The binder covered a largely acidic face of a polymerase beta nucleotidyltransferase domain-containing protein from Lachnospira eligens, where aspartates and glutamates sat beside a few aromatic and aliphatic side chains on helices, strands and loops. The structures and the binding effects alike were computed, taken from a structure prediction model's scoring of the interface; nothing was measured.

Target sequence: MSADKGAILNMKYNLPDRILREIVSFAKEHSITKIILFGSRARGTNTERSDIDIAVYGGDFDGFYWDVKEKTHSLLMFDIVQADVSISDELKEEIEKDGVVIYEKA

Starting binder, an antibody Fv (VH and VL): VH: EVQLLESGGGLVQPGGSLRLSCAASGFTDDNYPMSWVRQAPGKGLEWVSAIYWSTGSTYYADSVKGRFTISRDNSKNTLYLQMNSLRAEDTAVYYCAKLDYILRAFDFWGQGTLVTVSS VL: DIVMTQSPDSLAVSLGERATINCKSSQSLSRKYQQKNYLAWYQQKPGQPPKLLIYWASTRASGVPDRFSGSGSGTDFTLTISSLQAEDVAVYYCQQTLDYKRTFGQGTKVEIK

This is the structural model for those sequences.
Amino acid sequence: MSADKGAILNMKYNLPDRILREIVSFAKEHSITKIILFGSRARGTNTERSDIDIAVYGGDFDGFYWDVKEKTHSLLMFDIVQADVSISDELKEEIEKDGVVIYEKA
Amino acid sequence: EVQLLESGGGLVQPGGSLRLSCAASGFTDDNYPMSWVRQAPGKGLEWVSAIYWSTGSTYYADSVKGRFTISRDNSKNTLYLQMNSLRAEDTAVYYCAKLDYILRAFDFWGQGTLVTVSS
Amino acid sequence: DIVMTQSPDSLAVSLGERATINCKSSQSLSRKYQQKNYLAWYQQKPGQPPKLLIYWASTRASGVPDRFSGSGSGTDFTLTISSLQAEDVAVYYCQQTLDYKRTFGQGTKVEIK
């Protein structure tokens, strides 16, 4: 039932399904409030080897960061941004322009 | 204003157990890690353990994993460190410290409590 | 684990002179996009708990005198006391704040020459 394989079936983003499920699971464990995908995967210009760029809001950021870096089943590099901390205006604008919410706590 | 007050230190034999307490007050938000940091006599600082107050997630240094348990009692605003299977190298002053999750640094420290494990 | 190494282990400086403490990490303390280096400096006076001096490598904590400054990026960091005062006699620790383990340098003792 549904092959929601990244942005092909869900026009929102280009992430392998297993990675997205792992990220969401870690987000719930650590009470993250929101995660926004940005960069080439959010724009749809990525390759299979492109980094996974996510902006993370709230919760236990350190625990989430650790789980993603150490426990995901992926060889891809993650750029995990603590968006509660000051980020450049340039990055803020990129997130606003191209960002795709991939998790938001109800 | 955040205030931290440790207690429960003392003399214990190797293999023994001890529970430290840290009374905390003055919280400004719900998402602040609390940590235990220790300092052996004449030595430097060593991070021991952390707990996120709002989530209850716990983390441990490899040197204490499996022997020490960090916990909290929200009704008393108190952080605990249960120390089991104590060794001589666990002898230290144990500080309770608050992490500011934005600054990512320990912005408030207690005065410390001494734990001595006789060899 | 991220290893933090300070130099020197001890330092004697005349009143009013500059004290410089170096800290090196085994891996970069910056994250892409964050515009921060995740390093803190603490001061510990005899018989007292540590006190936060600097966070994000170069930002002074509230109430810290202007004579304390932090600098550096990546793996190499420096704490400078531009004009040493008697009350600055302490041990100074750097700490990586990049990951949850929050490892410390071994400390640098600063004394009056």

Residues with the prefix H: or L: belonged to the binder's heavy or light chain, numbered sequentially along each chain; residues without a prefix belonged to the target. In the starting pose, H:Arg104 and L:Arg102 both formed salt bridges with Asp62, and L:Lys32 did so with Asp51 and Asp79. L:Tyr33 lay against Phe38, Asp79, Val81 and Leu91, while L:Gln34 hydrogen-bonded to the backbone of Gln82. Each candidate below was built on the parent, meaning the best design up to that point.

In this binder, serine in place of H:Tyr52 together with arginine in place of L:Tyr100 was predicted to boost binding. H:Tyr52, in the second heavy-chain loop, had packed against Asp60 and Asp62 and hydrogen-bonded to Asp62; H:Ser52 hydrogen-bonded to Asp60 instead. L:Arg100, in the third light-chain loop, kept the old tyrosine's contact with Trp66 and added a salt bridge with Glu70, a plausible gain from placing positive charge beside an acid. The two effects were not separated. Both mutations entered the parent.

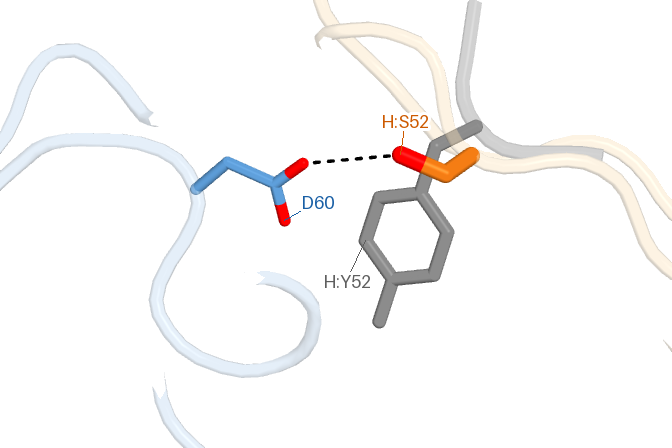
Serine (orange) in place of H:Tyr52 (gray), with the old binder laid onto the new pose and target Asp60 in blue. Throughout, dashed lines are the polar contacts of just the one model drawn; the text goes by what most predictions agree on, which may be fewer bonds.

As for methionine in place of L:Arg31 and asparagine in place of L:Arg102, the binder was predicted to end up binding far worse. In the parent, L:Arg31 only grazed Tyr65, but L:Arg102 held its salt bridge with Asp62. The new pose was too uncertain to read contacts from. Loss of the charge opposite Asp62 was a likely contributor, since asparagine is neutral.

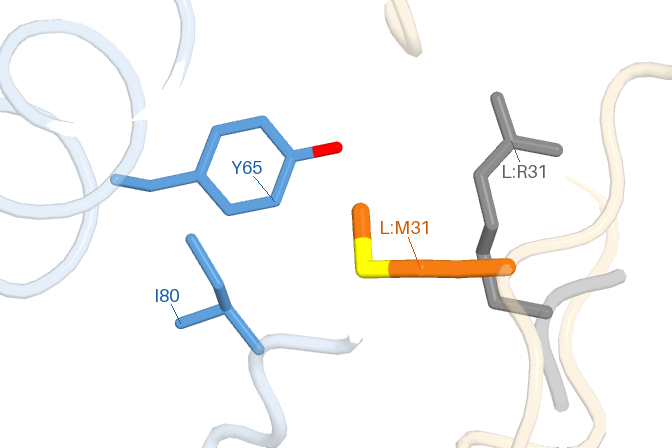
Methionine in place of L:Arg31, near target residues Tyr65 and Ile80.

The variant with isoleucine in place of L:Gln34 and tyrosine in place of L:Arg100 was computed to be affinity-lowering. L:Ile34 packed against Val81 and Val85 but gave up the glutamine's hydrogen bond to the backbone of Gln82. L:Tyr100 still lay on Trp66, without the salt bridge to Glu70. Both replacements exchanged polar or charged contacts for packing alone, which may explain the drop.

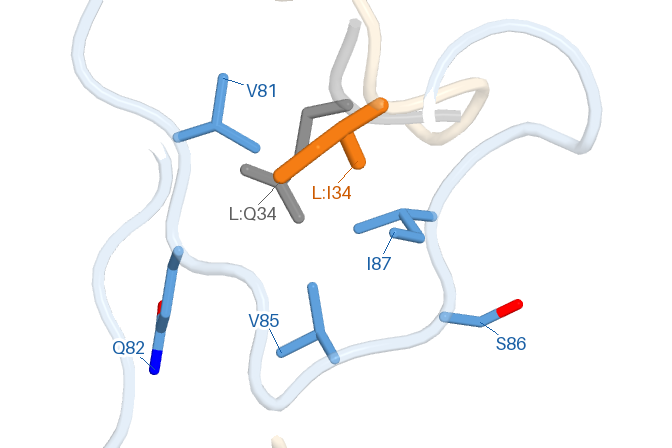
Isoleucine in place of L:Gln34, near target residues Val81, Gln82, Val85, Ser86 and Ile87.

The candidate with arginine in place of H:Ile102, tryptophan in place of L:Arg31 and tyrosine in place of L:Asp99 was a far weaker predicted hit than the parent. H:Ile102, in the third heavy-chain loop, had packed against Val85; the two light-chain residues had touched Tyr65 and Trp66 only lightly. No trustworthy new contacts emerged. A charged arginine was probably a poor match for nonpolar Val85, though three mutations at once left the blame unassigned.

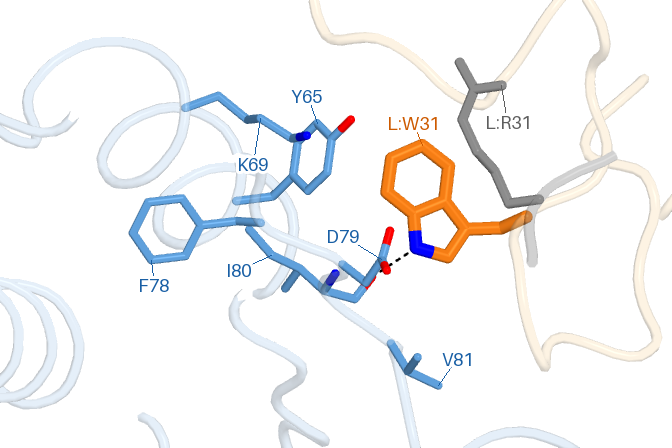
Tryptophan in place of L:Arg31, near target residues Tyr65, Lys69, Phe78, Asp79, Ile80 and Val81.

In this binder, methionine in place of L:Leu98 together with phenylalanine in place of L:Arg100 was predicted to reduce binding. L:Leu98 had made only slight contact with Trp66, and L:Met98 made none that lasted. L:Phe100 kept its place against Trp66, but being uncharged it could not replace the salt bridge with Glu70, a probable part of the loss.

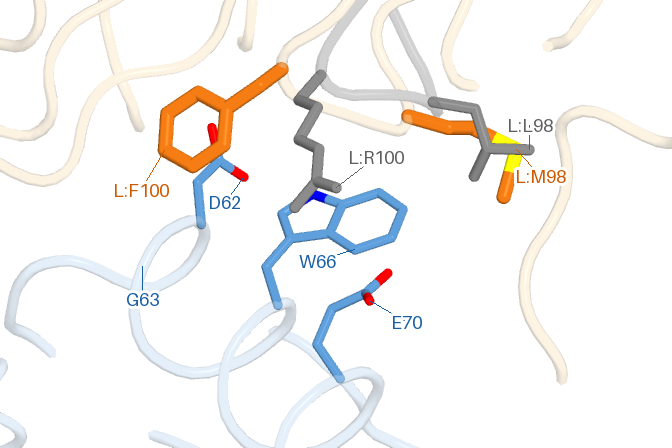
Phenylalanine in place of L:Arg100 and methionine in place of L:Leu98, near target residues Asp62, Gly63, Trp66 and Glu70.

As for glutamine in place of L:Tyr33 and isoleucine in place of L:Arg102, the binder was predicted to end up binding far worse. L:Tyr33, in the first light-chain loop, had rested among Phe38, Asp79, Val81 and Leu91, and L:Arg102 had paired with Asp62. The model gave no dependable pose for the replacements. The likely costs were an aromatic ring at one position and a positive charge at the other, in unknown proportion.

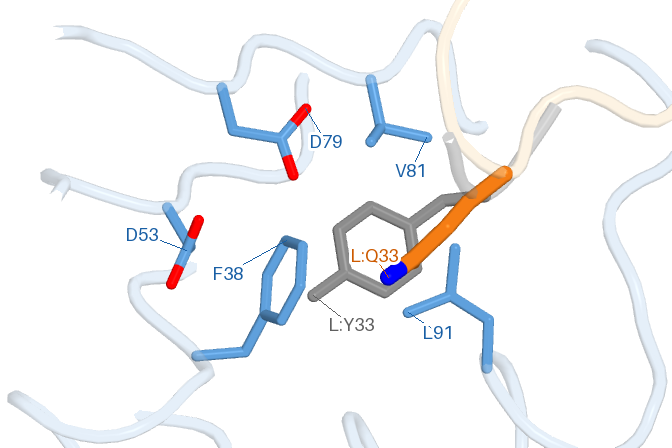
Glutamine in place of L:Tyr33, near target residues Phe38, Asp53, Asp79, Val81 and Leu91.

The variant with asparagine in place of H:Tyr101 and valine in place of L:Lys36 was computed to be affinity-enhancing. H:Tyr101 had packed on and hydrogen-bonded to Asp60; H:Asn101 lost both contacts but kept the hydrogen bond from its own backbone to Gln82. L:Lys36 had packed against Ser86, whereas L:Val36 packed against Val85, a nonpolar match that may have helped. L:Gln35 also gained a backbone-to-backbone hydrogen bond with Ser86, while H:Ile102 lost its contact with Val85. Both mutations entered the parent.

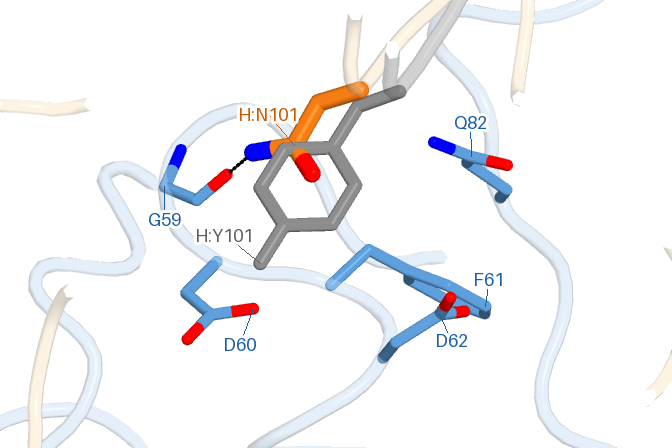
Asparagine in place of H:Tyr101, near target residues Gly59, Asp60, Phe61, Asp62 and Gln82.

The candidate with methionine in place of H:Pro33, serine in place of H:Thr55 and aspartate in place of L:Leu98 was a predicted hit comparable to the parent. H:Met33 gained packing on Asp62, and L:Tyr38 a hydrogen bond to Gln82. Against that, H:Ser55 lost the threonine's contacts with Glu29 and His30, and H:Trp53 came away from Ser31, Gly59 and Asp60. These gains and losses may have offset one another. The parent was kept.

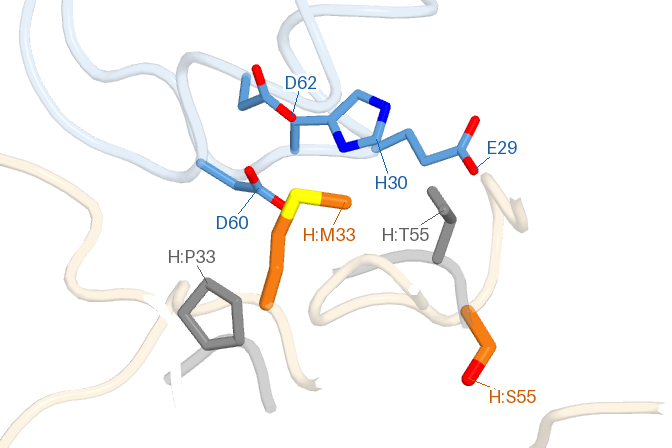
Serine in place of H:Thr55 and methionine in place of H:Pro33, near target residues Glu29, His30, Asp60 and Asp62.

In this binder, methionine in place of H:Pro33 together with aspartate in place of L:Leu98, this time with H:Thr55 retained, was predicted to reduce binding. H:Met33 made only a faint contact with Asp60, and L:Asp98 made no lasting one. The L:Tyr38 bond to Gln82 appeared again, as did the loss of packing by H:Trp53. Because the previous candidate differed only at H:55, the comparison suggested that serine there had offset some of the harm, even though it had lost threonine's contacts.

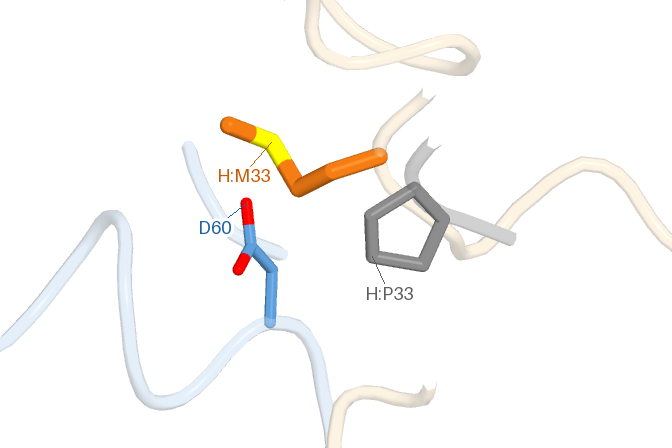
Methionine in place of H:Pro33, near target residue Asp60.

As for arginine in place of L:Lys32 and methionine in place of L:Arg100, the binder was predicted to end up binding worse. L:Arg32 preserved the lysine's salt bridge with Asp79. L:Met100 packed on Asp62 but lost both Trp66 and the salt bridge with Glu70, which an uncharged side chain could not form; that loss was the likelier cause. New hydrogen bonds from L:Tyr33 and L:Gln34 to Ser88 and Ser86 did not make up the difference.

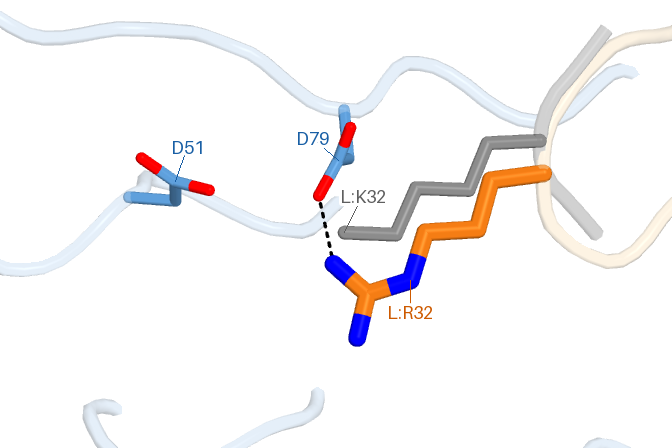
Arginine in place of L:Lys32, near target residues Asp51 and Asp79.

The variant with methionine in place of H:Pro33, glutamate in place of L:Gln35 and aspartate in place of L:Leu98 was computed to be affinity-lowering. L:Glu35 kept every contact of the glutamine: the backbone pairing with Ser86 and packing on Ser86, Ile87 and Ser88. H:Met33 brushed Asp60 and Asp62, L:Asp98 found no steady partner, and H:Trp53 again lost its packing. The same pair at H:33 and L:98 had already scored worse without the glutamate, so the glutamate was not clearly at fault.

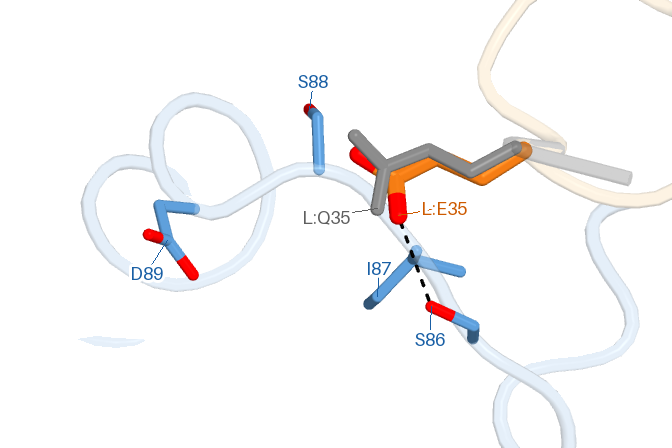
Glutamate in place of L:Gln35, near target residues Ser86, Ile87, Ser88 and Asp89.

The candidate with tyrosine in place of both L:Gln34 and L:Gln35 was a far weaker predicted hit than the parent. Its contacts looked richer: L:Tyr34 kept the hydrogen bond to the backbone of Gln82 and packed on Val81, Val85 and Ile87, while L:Tyr35 kept its backbone pairing with Ser86 and added hydrogen bonds to Asp89. The contacts therefore did not explain the fall; crowding by two bulky rings was only a possibility.

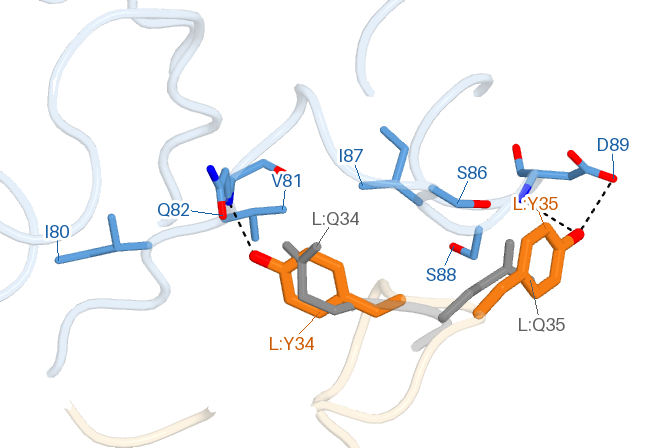
Tyrosine in place of L:Gln34 and L:Gln35, near target residues Ile80, Val81, Gln82, Ser86, Ile87, Ser88 and Asp89.

In this binder, lysine in place of H:Ser52 together with methionine in place of L:Tyr33 was predicted to reduce binding by a large margin. H:Ser52 had by then made only light contact with Asp60, whereas L:Tyr33 still packed on Phe38, Asp79, Val81 and Leu91. No reliable new pose was obtained. Methionine is nonpolar but not aromatic, so the lost ring may have mattered, although lysine's share remained unknown.

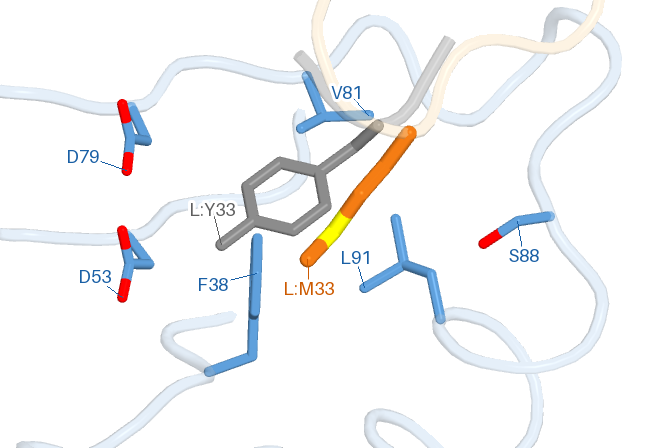
Methionine in place of L:Tyr33, near target residues Phe38, Asp53, Asp79, Val81, Ser88 and Leu91.

As for asparagine in place of L:Arg31 and serine in place of L:Arg102, the binder was predicted to end up binding far worse. L:Arg31 had packed on Tyr65 and L:Arg102 had paired with Asp62; neither replacement held a steady contact. Two positive charges had been removed from an acidic surface, a reasonable explanation for the size of the loss.

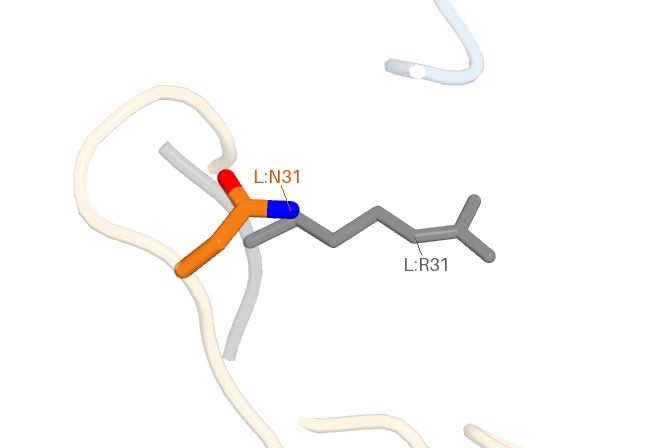
Asparagine in place of L:Arg31, with the old binder laid onto the new pose and no target residue close enough to be drawn.

The variant with leucine in place of H:Ser54 and histidine in place of L:Lys32 was computed to be strongly affinity-lowering. H:Ser54 had hydrogen-bonded to His30 and Asp60; H:Leu54, whose side chain cannot hydrogen-bond, packed on Ser31 instead. L:His32 replaced the salt bridge with Asp79 by a hydrogen bond. H:Trp53 lost its packing too, and a new bond from H:Asn31 to the backbone of Gly59 did not compensate. Weaker polar pairing at both positions probably contributed.

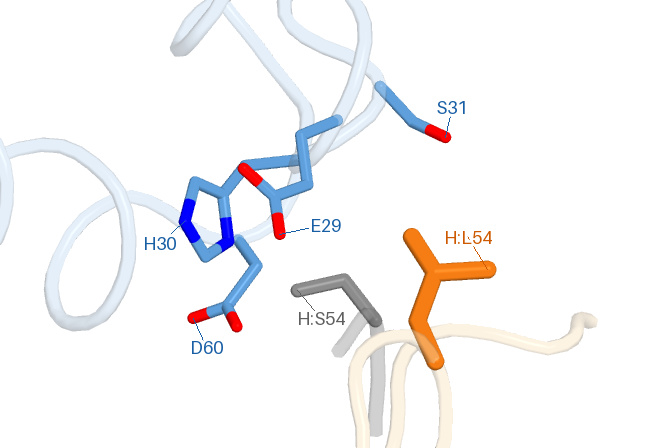
Leucine in place of H:Ser54, near target residues Glu29, His30, Ser31 and Asp60.

The candidate with isoleucine in place of H:Met34, aspartate in place of L:Arg31 and tyrosine in place of L:Arg100 was a far weaker predicted hit than the parent. H:34 touched nothing before or after. L:Asp31 lost Tyr65, and L:Tyr100 packed broadly on Tyr65, Trp66, Lys69 and Glu70 but without a salt bridge. Two arginines had gone and an acid had been added facing an acidic surface, which probably outweighed the extra packing.

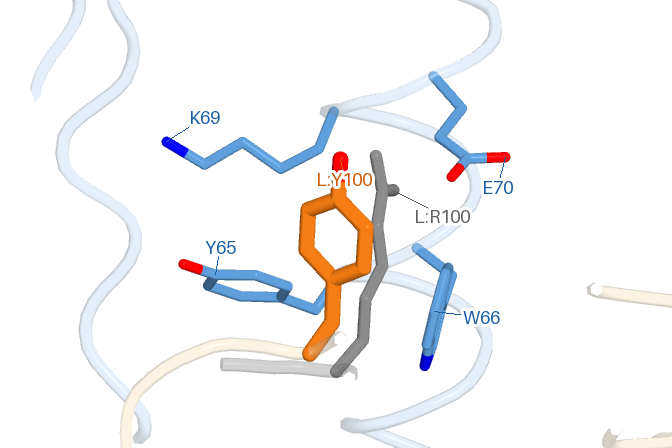
Tyrosine in place of L:Arg100, with the old binder laid onto the new pose, near target residues Tyr65, Trp66, Lys69 and Glu70.

In this binder, serine in place of H:Thr55, asparagine in place of H:Leu99 and glutamate in place of L:Gln35 were together predicted to boost binding. H:Ser55 gave up Glu29 and His30, H:99 had no steady contact in either form, and L:Glu35 kept all the glutamine's contacts. Elsewhere, H:Asn31 hydrogen-bonded to Ser31 and packed on Gly59, and H:Pro33 packed on Asp60, while H:Trp53 lost its packing. The contacts did not show which mutation mattered most. All three entered the parent.

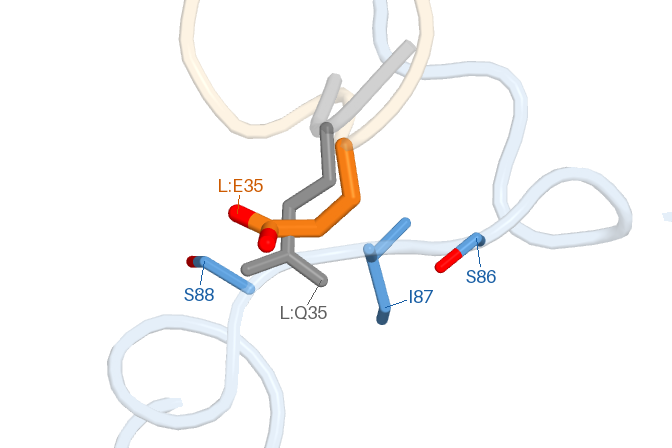
Glutamate in place of L:Gln35, near target residues Ser86, Ile87 and Ser88.

This last parent was the best design overall, predicted to bind far better than the starting binder, with a confidently modelled interface.

Final binder (VH and VL): VH: EVQLLESGGGLVQPGGSLRLSCAASGFTDDNYPMSWVRQAPGKGLEWVSAISWSSGSTYYADSVKGRFTISRDNSKNTLYLQMNSLRAEDTAVYYCAKNDNILRAFDFWGQGTLVTVSS VL: DIVMTQSPDSLAVSLGERATINCKSSQSLSRKYQEVNYLAWYQQKPGQPPKLLIYWASTRASGVPDRFSGSGSGTDFTLTISSLQAEDVAVYYCQQTLDRKRTFGQGTKVEIK

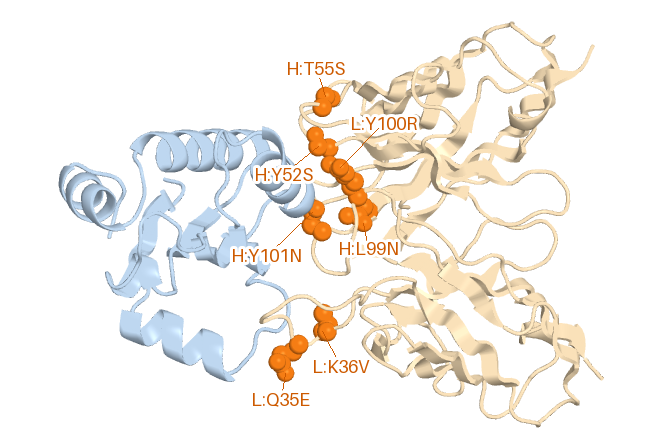
The whole final complex, with the target in pale blue, the binder in pale orange and the side chains that differ from the start as orange spheres.

Taken together, the predictions favored positive charge against this target's acids. Arginine at L:102, facing Asp62, was the steadiest theme: asparagine, isoleucine and serine there all fell in far weaker candidates, though always beside a second mutation. Arginine at L:100 was favored for joining Trp66 and Glu70; tyrosine, phenylalanine and methionine each lost the salt bridge. Arginine at L:31 was also worth keeping, as four different replacements accompanied large losses. At L:32 a full positive charge looked preferable to histidine.

Between these charges, the predictions favored an aromatic tyrosine at L:33 for the pocket around Phe38, Val81 and Leu91, and a hydrogen-bonding glutamine at L:34. Valine at L:36 suited Val85. L:35 tolerated glutamate in one improved candidate, but tyrosine appeared only in a poor one. On the heavy chain, small polar side chains were favored at 52, 54, 55 and 101, with H:55 the best supported by a direct comparison.

The things to avoid were neutral or acidic replacements for the light-chain arginines, and bulk or extra packing bought at the expense of a salt bridge or hydrogen bond. Most mutations were tried in company, so these remained leanings of the model rather than established rules.